# Changing a nanobody's interface with a Streptomyces glyoxalase

The target is a glyoxalase from Streptomyces, possibly a single domain of the protein. Its site consists of strands and adjoining loops, with helices alongside.

Target sequence: MAVLKTYARLWTDDLDQALPLLEELTGEEPHLRLAFEQVALAAVGNFLVIAGPAEERARYSHASATVVVDDLDALLATLTSAGATVTTPTTGGPTGRFLYARHADGAEIEYVEWTPELVRRIIPG

Starting nanobody (VHH) sequence: QLQLVESGGGLVQAGGSMRLSCAASRNIADNYVGWHRQAPGKQRELVAKIFRDLIDYADSVKGRFTISRDNTKNTVYLQMNSLKVEDTAVYYCAAFDLDELPQYWGQGTQVTVSS

All structures and binding effects described here come from computation, not experiment. Each step changes the template, meaning the best design so far. Changed residues always belong to the nanobody, and numbering runs sequentially along each chain, without an antibody scheme.

1. With leucine in place of Phe51 and tyrosine in place of Phe96, the nanobody is predicted to bind much more weakly. In the template, Phe51 of CDR2 rests on target Gly92, Gly96 and Thr115, while Phe96 of CDR3 meets target Leu34 and Pro94. Glycines leave backbone exposed, which may suit a flat ring better than a branched chain. The variant cannot be placed reliably, however, and either change could be responsible.

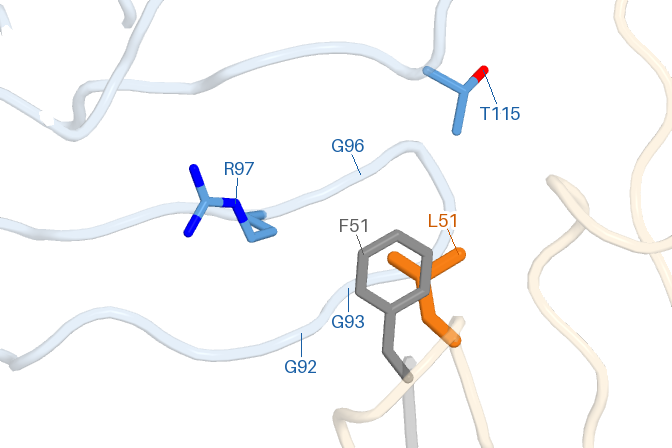
Leucine in place of Phe51, with the old side chain gray, the new one orange and target residues, including Gly92, Gly96 and Thr115, blue. The close-ups each come from a single predicted structure, whose polar contacts are dashed; the text follows the consensus of the predictions, so the two can differ.

2. This step puts valine in place of Tyr32, threonine in place of Ile55 and aspartate in place of Glu100, and predicted affinity falls steeply. Tyr32 of CDR1 covers target Phe36, Gly92, Gly93 and Pro94, whereas the other two positions make no lasting contact. Loss of the ring is a plausible cause, though no dependable complex emerges to confirm it.

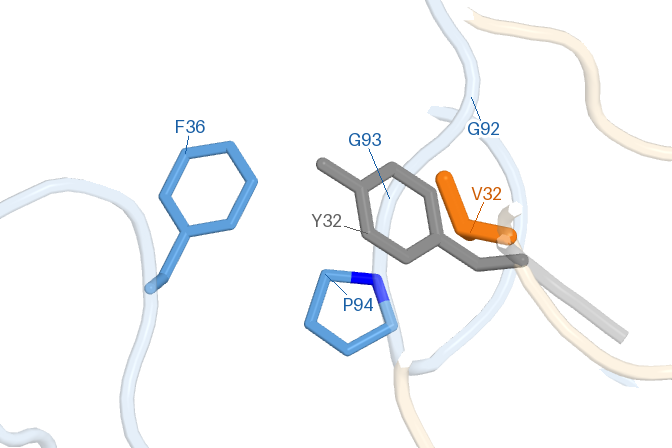
Valine in place of Tyr32, beside target Phe36, Gly92, Gly93 and Pro94.

3. Glutamine in place of Phe51, isoleucine in place of Leu54 and serine in place of Asp99 are together predicted to diminish binding greatly. Besides the Phe51 ring, they alter the leucine lying against target Thr91 and Arg97 and remove the charge that pairs with target Arg121. The variant's position is uncertain, and these effects cannot be separated.

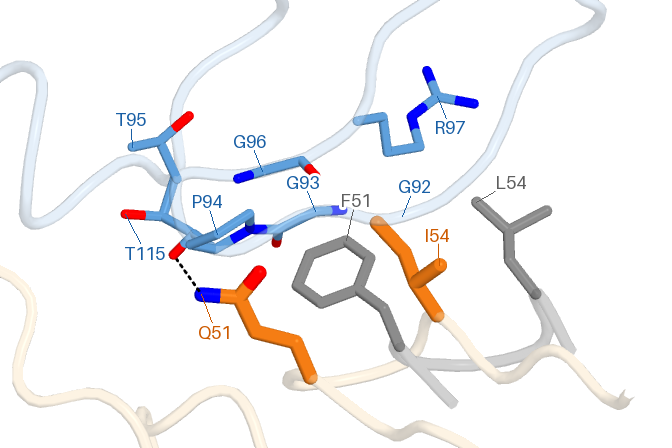
Glutamine in place of Phe51 and isoleucine in place of Leu54, near target Gly92, Gly96, Arg97 and Thr115.

4. Glutamate in place of Asp99 and tryptophan in place of Leu101 leave predicted affinity about the same, so the template stays. The longer acid loses the salt bridge to target Arg121. Tryptophan spreads over target Leu32, Arg33 and Leu34, where leucine reaches only Leu32. A loss and a gain within CDR3 may be cancelling out.

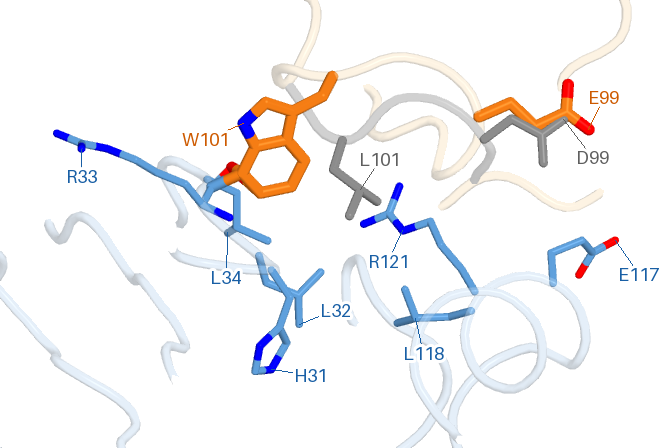
Tryptophan in place of Leu101 and glutamate in place of Asp99, with target Leu32, Arg33, Leu34 and Arg121.

5. With glycine in place of Phe96 and threonine in place of Leu101, the design is far less likely to bind, by the model. The original side chains cover a nonpolar patch formed by target Leu32, Leu34 and Pro94. No clear binding arrangement is found, perhaps because glycine and the small, polar threonine bury too little of that patch.

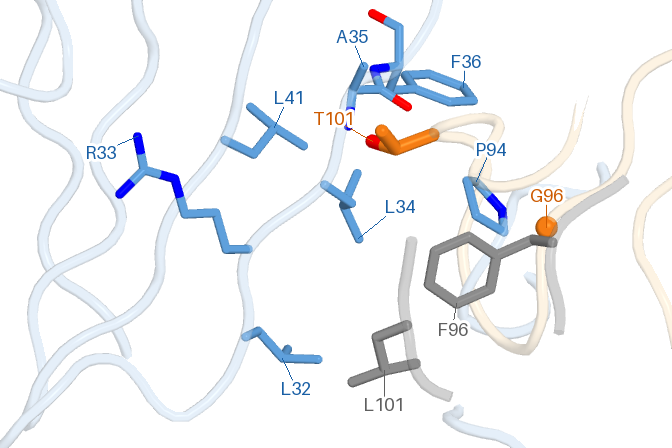
Threonine in place of Leu101 and glycine in place of Phe96, overlaid on the template's pose near target Leu32, Leu34 and Pro94.

6. Leucine in place of Phe51, tyrosine in place of Asp99 and tryptophan in place of Leu101 make predicted affinity fall sharply. The model cannot settle on a complex. Since step 4 tolerates this tryptophan and the loss of the bridge to target Arg121, suspicion falls on the missing Phe51 ring or the bulky new tyrosine.

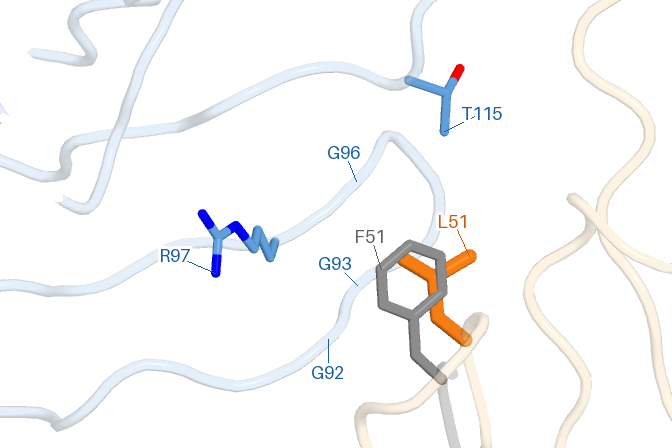
Leucine in place of Phe51, next to target Gly92, Gly93, Gly96, Arg97 and Thr115.

7. A variant with valine in place of Tyr32 and tyrosine in place of Phe51 is predicted to bind far more weakly. Both original rings lie against the target's glycine-rich stretch around Gly92, and the variant has no trustworthy placement. Because valine also appears in step 2, this says little about whether position 51 accepts an added hydroxyl.

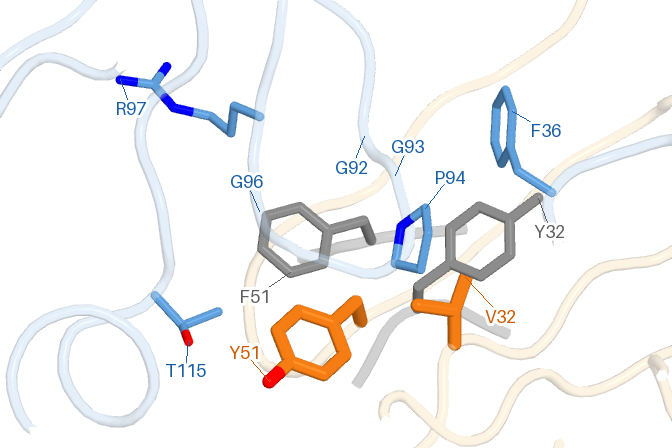
Tyrosine in place of Phe51 and valine in place of Tyr32, with target Phe36, Gly92, Pro94 and Thr115.

8. Isoleucine in place of Leu98, with tyrosine in place of Asp99, is predicted to diminish binding severely. The template holds target Arg121 through the backbone of Leu98 and the charge of Asp99. Tyrosine lacks that charge, and isoleucine's branching near the backbone might reshape the loop, but the new contacts cannot be established.

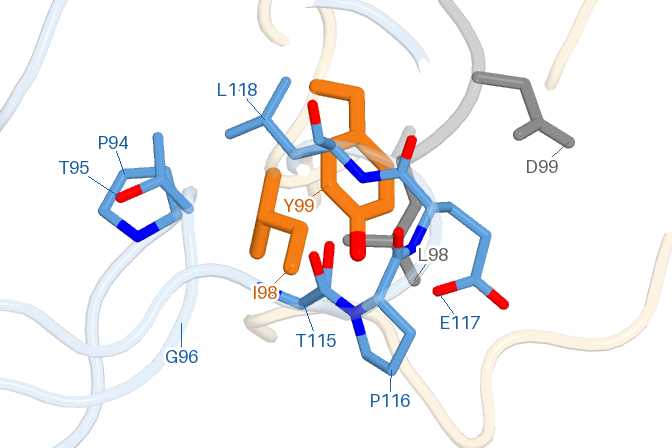
Isoleucine in place of Leu98 and tyrosine in place of Asp99, overlaid on the template's pose near target Thr115, Glu117 and Leu118.

9. Asparagine in place of Arg52 and tyrosine in place of Leu54 make binding much less likely, by the model. Arg52 only grazes target Pro116, while Leu54 fits against target Thr91 and Arg97. Tyrosine may be too large for that space, although the modelled complex is too uncertain to show it.

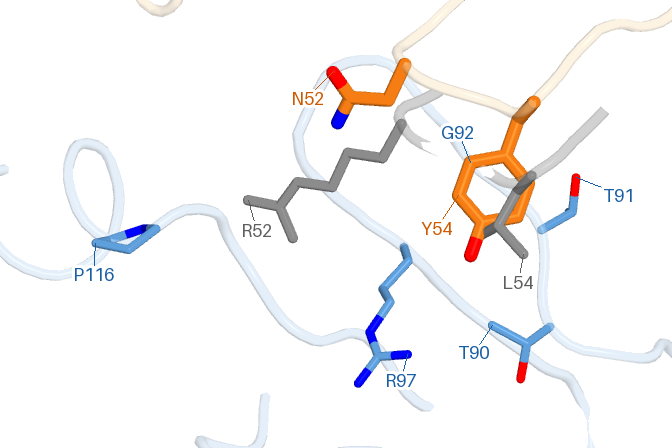
Tyrosine in place of Leu54 and asparagine in place of Arg52, near target Thr91, Arg97 and Pro116.

10. With glycine in place of Asn31, phenylalanine in place of Tyr32 and glutamate in place of Gln103, predicted affinity rises, and this design becomes the template. Phenylalanine keeps the tyrosine's contacts with target Phe36, Gly92, Gly93 and Pro94. Position 31 has no stable contact before or after, and position 103 now brushes target Phe36 as well as Ala35. These small differences do not explain the gain.

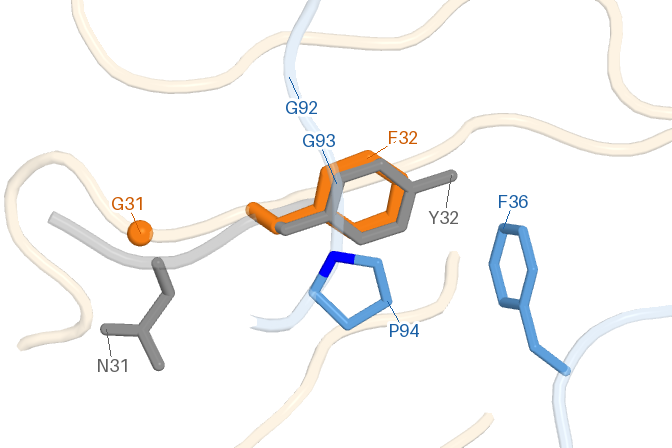
Phenylalanine in place of Tyr32 and glycine in place of Asn31, with target Phe36, Gly92, Gly93 and Pro94.

11. Valine in place of Phe32 and lysine in place of Arg52 give a design predicted to bind much more weakly. Lysine retains the positive charge that, in the template, sits near target Arg97. Valine removes the ring covering target Phe36 and Pro94. No reliable complex results, and the echo of steps 2 and 7 points to the lost ring.

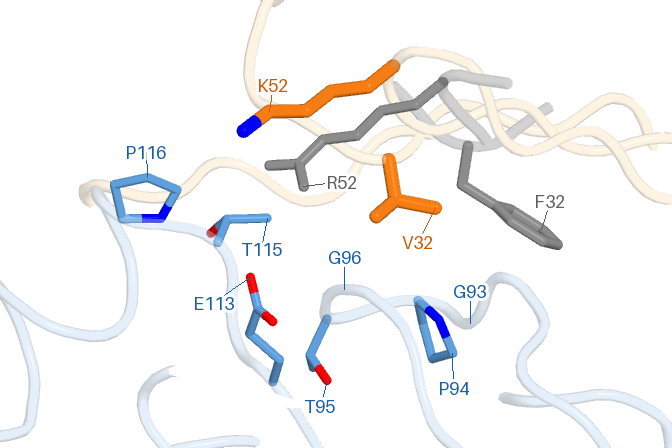
Valine in place of Phe32 and lysine in place of Arg52, near target Gly93, Pro94, Glu113 and Pro116.

12. Glycine in place of Pro102 and glutamine in place of Glu103 are predicted to boost binding, and both enter the template. Position 102 still has no steady partner, position 103 still skims target Ala35 and Phe36, and nanobody Phe51 loses a contact with target Arg97. The contacts offer no clear explanation. Glycine may free the CDR3 backbone, or a neutral glutamine may sit better near target Glu37.

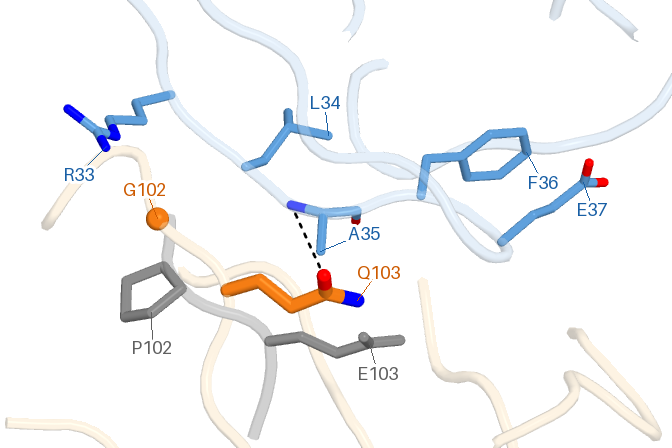
Glutamine in place of Glu103 and glycine in place of Pro102, beside target Ala35, Phe36 and Glu37.

13. With arginine in place of both Phe96 and Leu101, predicted affinity falls a long way. In this template, Phe96 touches target Leu34 and Pro94, and Leu101 lies against target Arg121. The variant's placement is unresolved, but putting positive charges on a nonpolar patch and beside another arginine is probably costly.

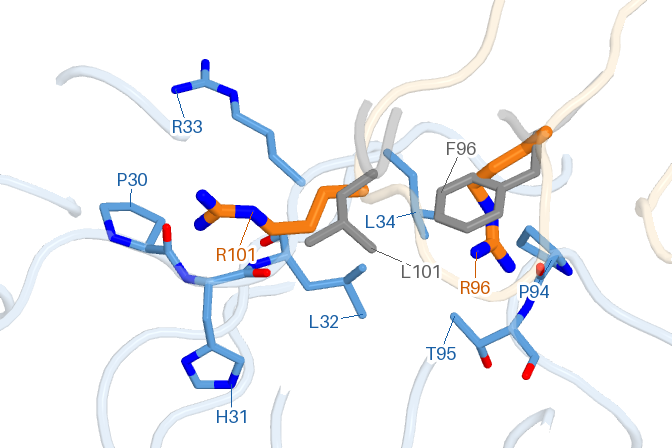
Arginine in place of Leu101 and Phe96, overlaid on the template's pose near target Leu32, Arg33, Leu34 and Pro94.

14. Given threonine in place of Ile28 and tyrosine in place of Phe32, the nanobody is predicted to bind more tightly, and both changes are carried forward. Position 28 makes no lasting contact, and the ring at 32 keeps its partners. Elsewhere, nanobody Leu101 gains packing against target Arg33 and Leu34. That may outweigh the approach of nanobody Arg52 to target Arg97 and the loss of backbone hydrogen bonds from nanobody Arg44 and Asp99 to target Gln38 and Arg121, respectively.

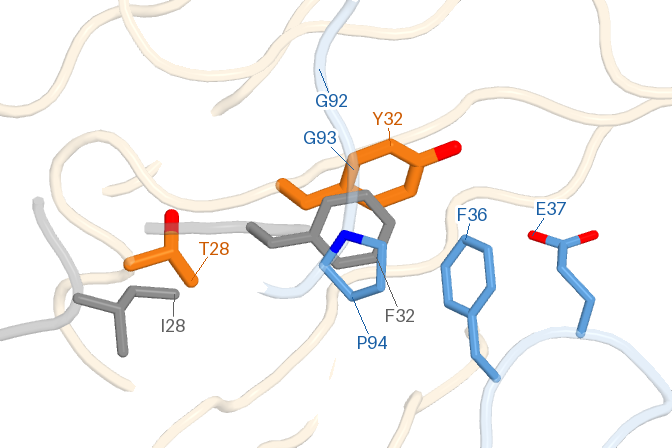
Tyrosine in place of Phe32 and threonine in place of Ile28, with target Phe36, Gly92, Gly93 and Pro94.

15. Threonine in place of Tyr32, lysine in place of Arg52 and glutamate in place of Gln103 are predicted to diminish binding greatly. Threonine touches target Gly92 and hydrogen-bonds to the Gly93 backbone, but gives up Phe36 and Pro94. The template's Gln103 now hydrogen-bonds to target Ala35 and Glu37, which glutamate merely grazes. Lysine finds no steady partner, and nanobody Leu101 leaves target Arg33 and Leu34. The new hydrogen bond apparently cannot repay these losses.

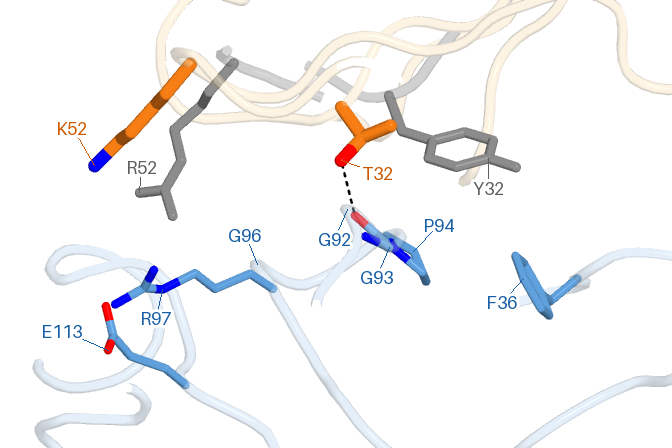
Threonine in place of Tyr32 and lysine in place of Arg52, near target Phe36, Gly93, Pro94 and Arg97.

16. With isoleucine in place of Leu54 and glutamate in place of Gln103, the design is less likely to bind, by the model. Isoleucine preserves the packing against target Thr91 and Arg97. Glutamate still meets target Phe36 and the Glu37 backbone, but loses the hydrogen bonds to Ala35 and the Glu37 side chain. Unlike glutamine's amide, its acid group cannot donate a hydrogen bond and should repel Glu37. Step 10 may tolerate it because position 103 is scarcely engaged there.

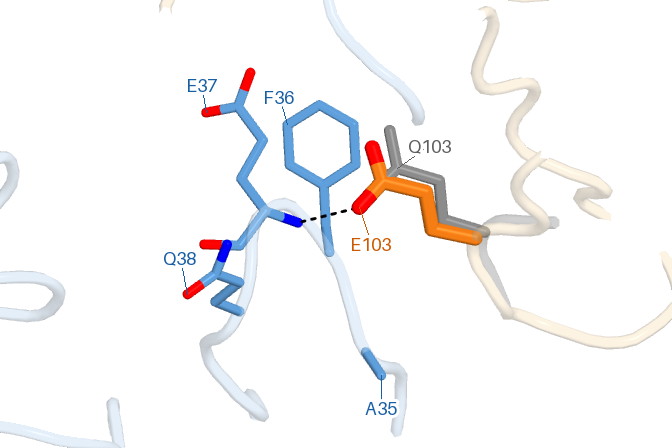
Glutamate in place of Gln103, beside target Ala35, Phe36, Glu37 and Gln38.

17. This step puts valine in place of Tyr32, glycine in place of Arg52 and isoleucine in place of Leu98, and predicted affinity falls sharply. Of the ring's partners, valine keeps only target Gly93, and nanobody Leu101 loses its hold on target Arg33, Leu34 and Ala35. Glycine removes the like charge near target Arg97, while isoleucine trades target Thr115 for Glu117, Leu118 and a backbone hydrogen bond to Arg121. Neither seems to compensate for the lost packing.

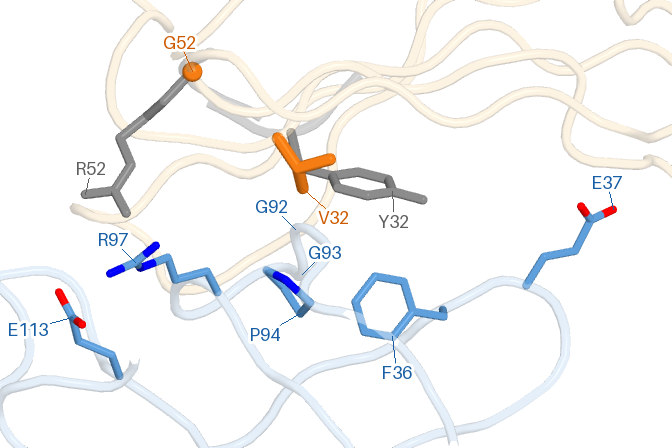
Valine in place of Tyr32 and glycine in place of Arg52, with target Phe36, Gly93, Pro94 and Arg97.

The best design is the template from step 14, which is predicted to bind much more tightly than the starting nanobody. It has threonine in place of Ile28, glycine in place of Asn31 and glycine in place of Pro102. None of these contacts the target steadily or is tested alone, so an effect through loop shape remains an inference.

Final sequence: QLQLVESGGGLVQAGGSMRLSCAASRNTADGYVGWHRQAPGKQRELVAKIFRDLIDYADSVKGRFTISRDNTKNTVYLQMNSLKVEDTAVYYCAAFDLDELGQYWGQGTQVTVSS

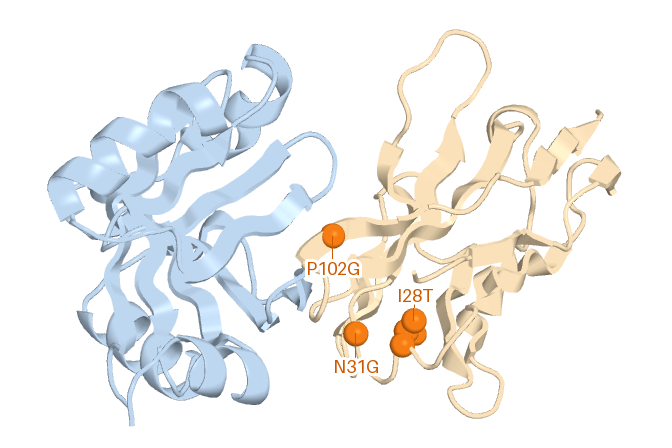
The whole final complex, with the target pale blue, the nanobody pale orange and side chains that differ from the start as orange spheres.

For this target, the predictions favor aromatic rings at nanobody positions 32, 51 and 96, covering the target's glycine-rich stretch and the nonpolar surface of Leu34, Phe36 and Pro94. Tyrosine and phenylalanine both serve at 32, while the case for phenylalanine at 51 and 96 rests on combined changes with uncertain structures. In CDR2, the favored designs keep a medium-sized aliphatic residue at 54, along with Lys49 and Asp56, which hydrogen-bond to target Thr91 and are never varied.

In CDR3, the predictions favor Leu98 against target Thr115, Asp99 paired with target Arg121, and a large nonpolar residue at 101 along target Leu32 to Leu34. They also favor glycine at 102 followed by a neutral glutamine that can hydrogen-bond to target Ala35 and Glu37. They weigh against small side chains at 32, small or positively charged ones at 96 and 101, tyrosine at 54 or 99, and an acid at 103 once that position lies against target Glu37.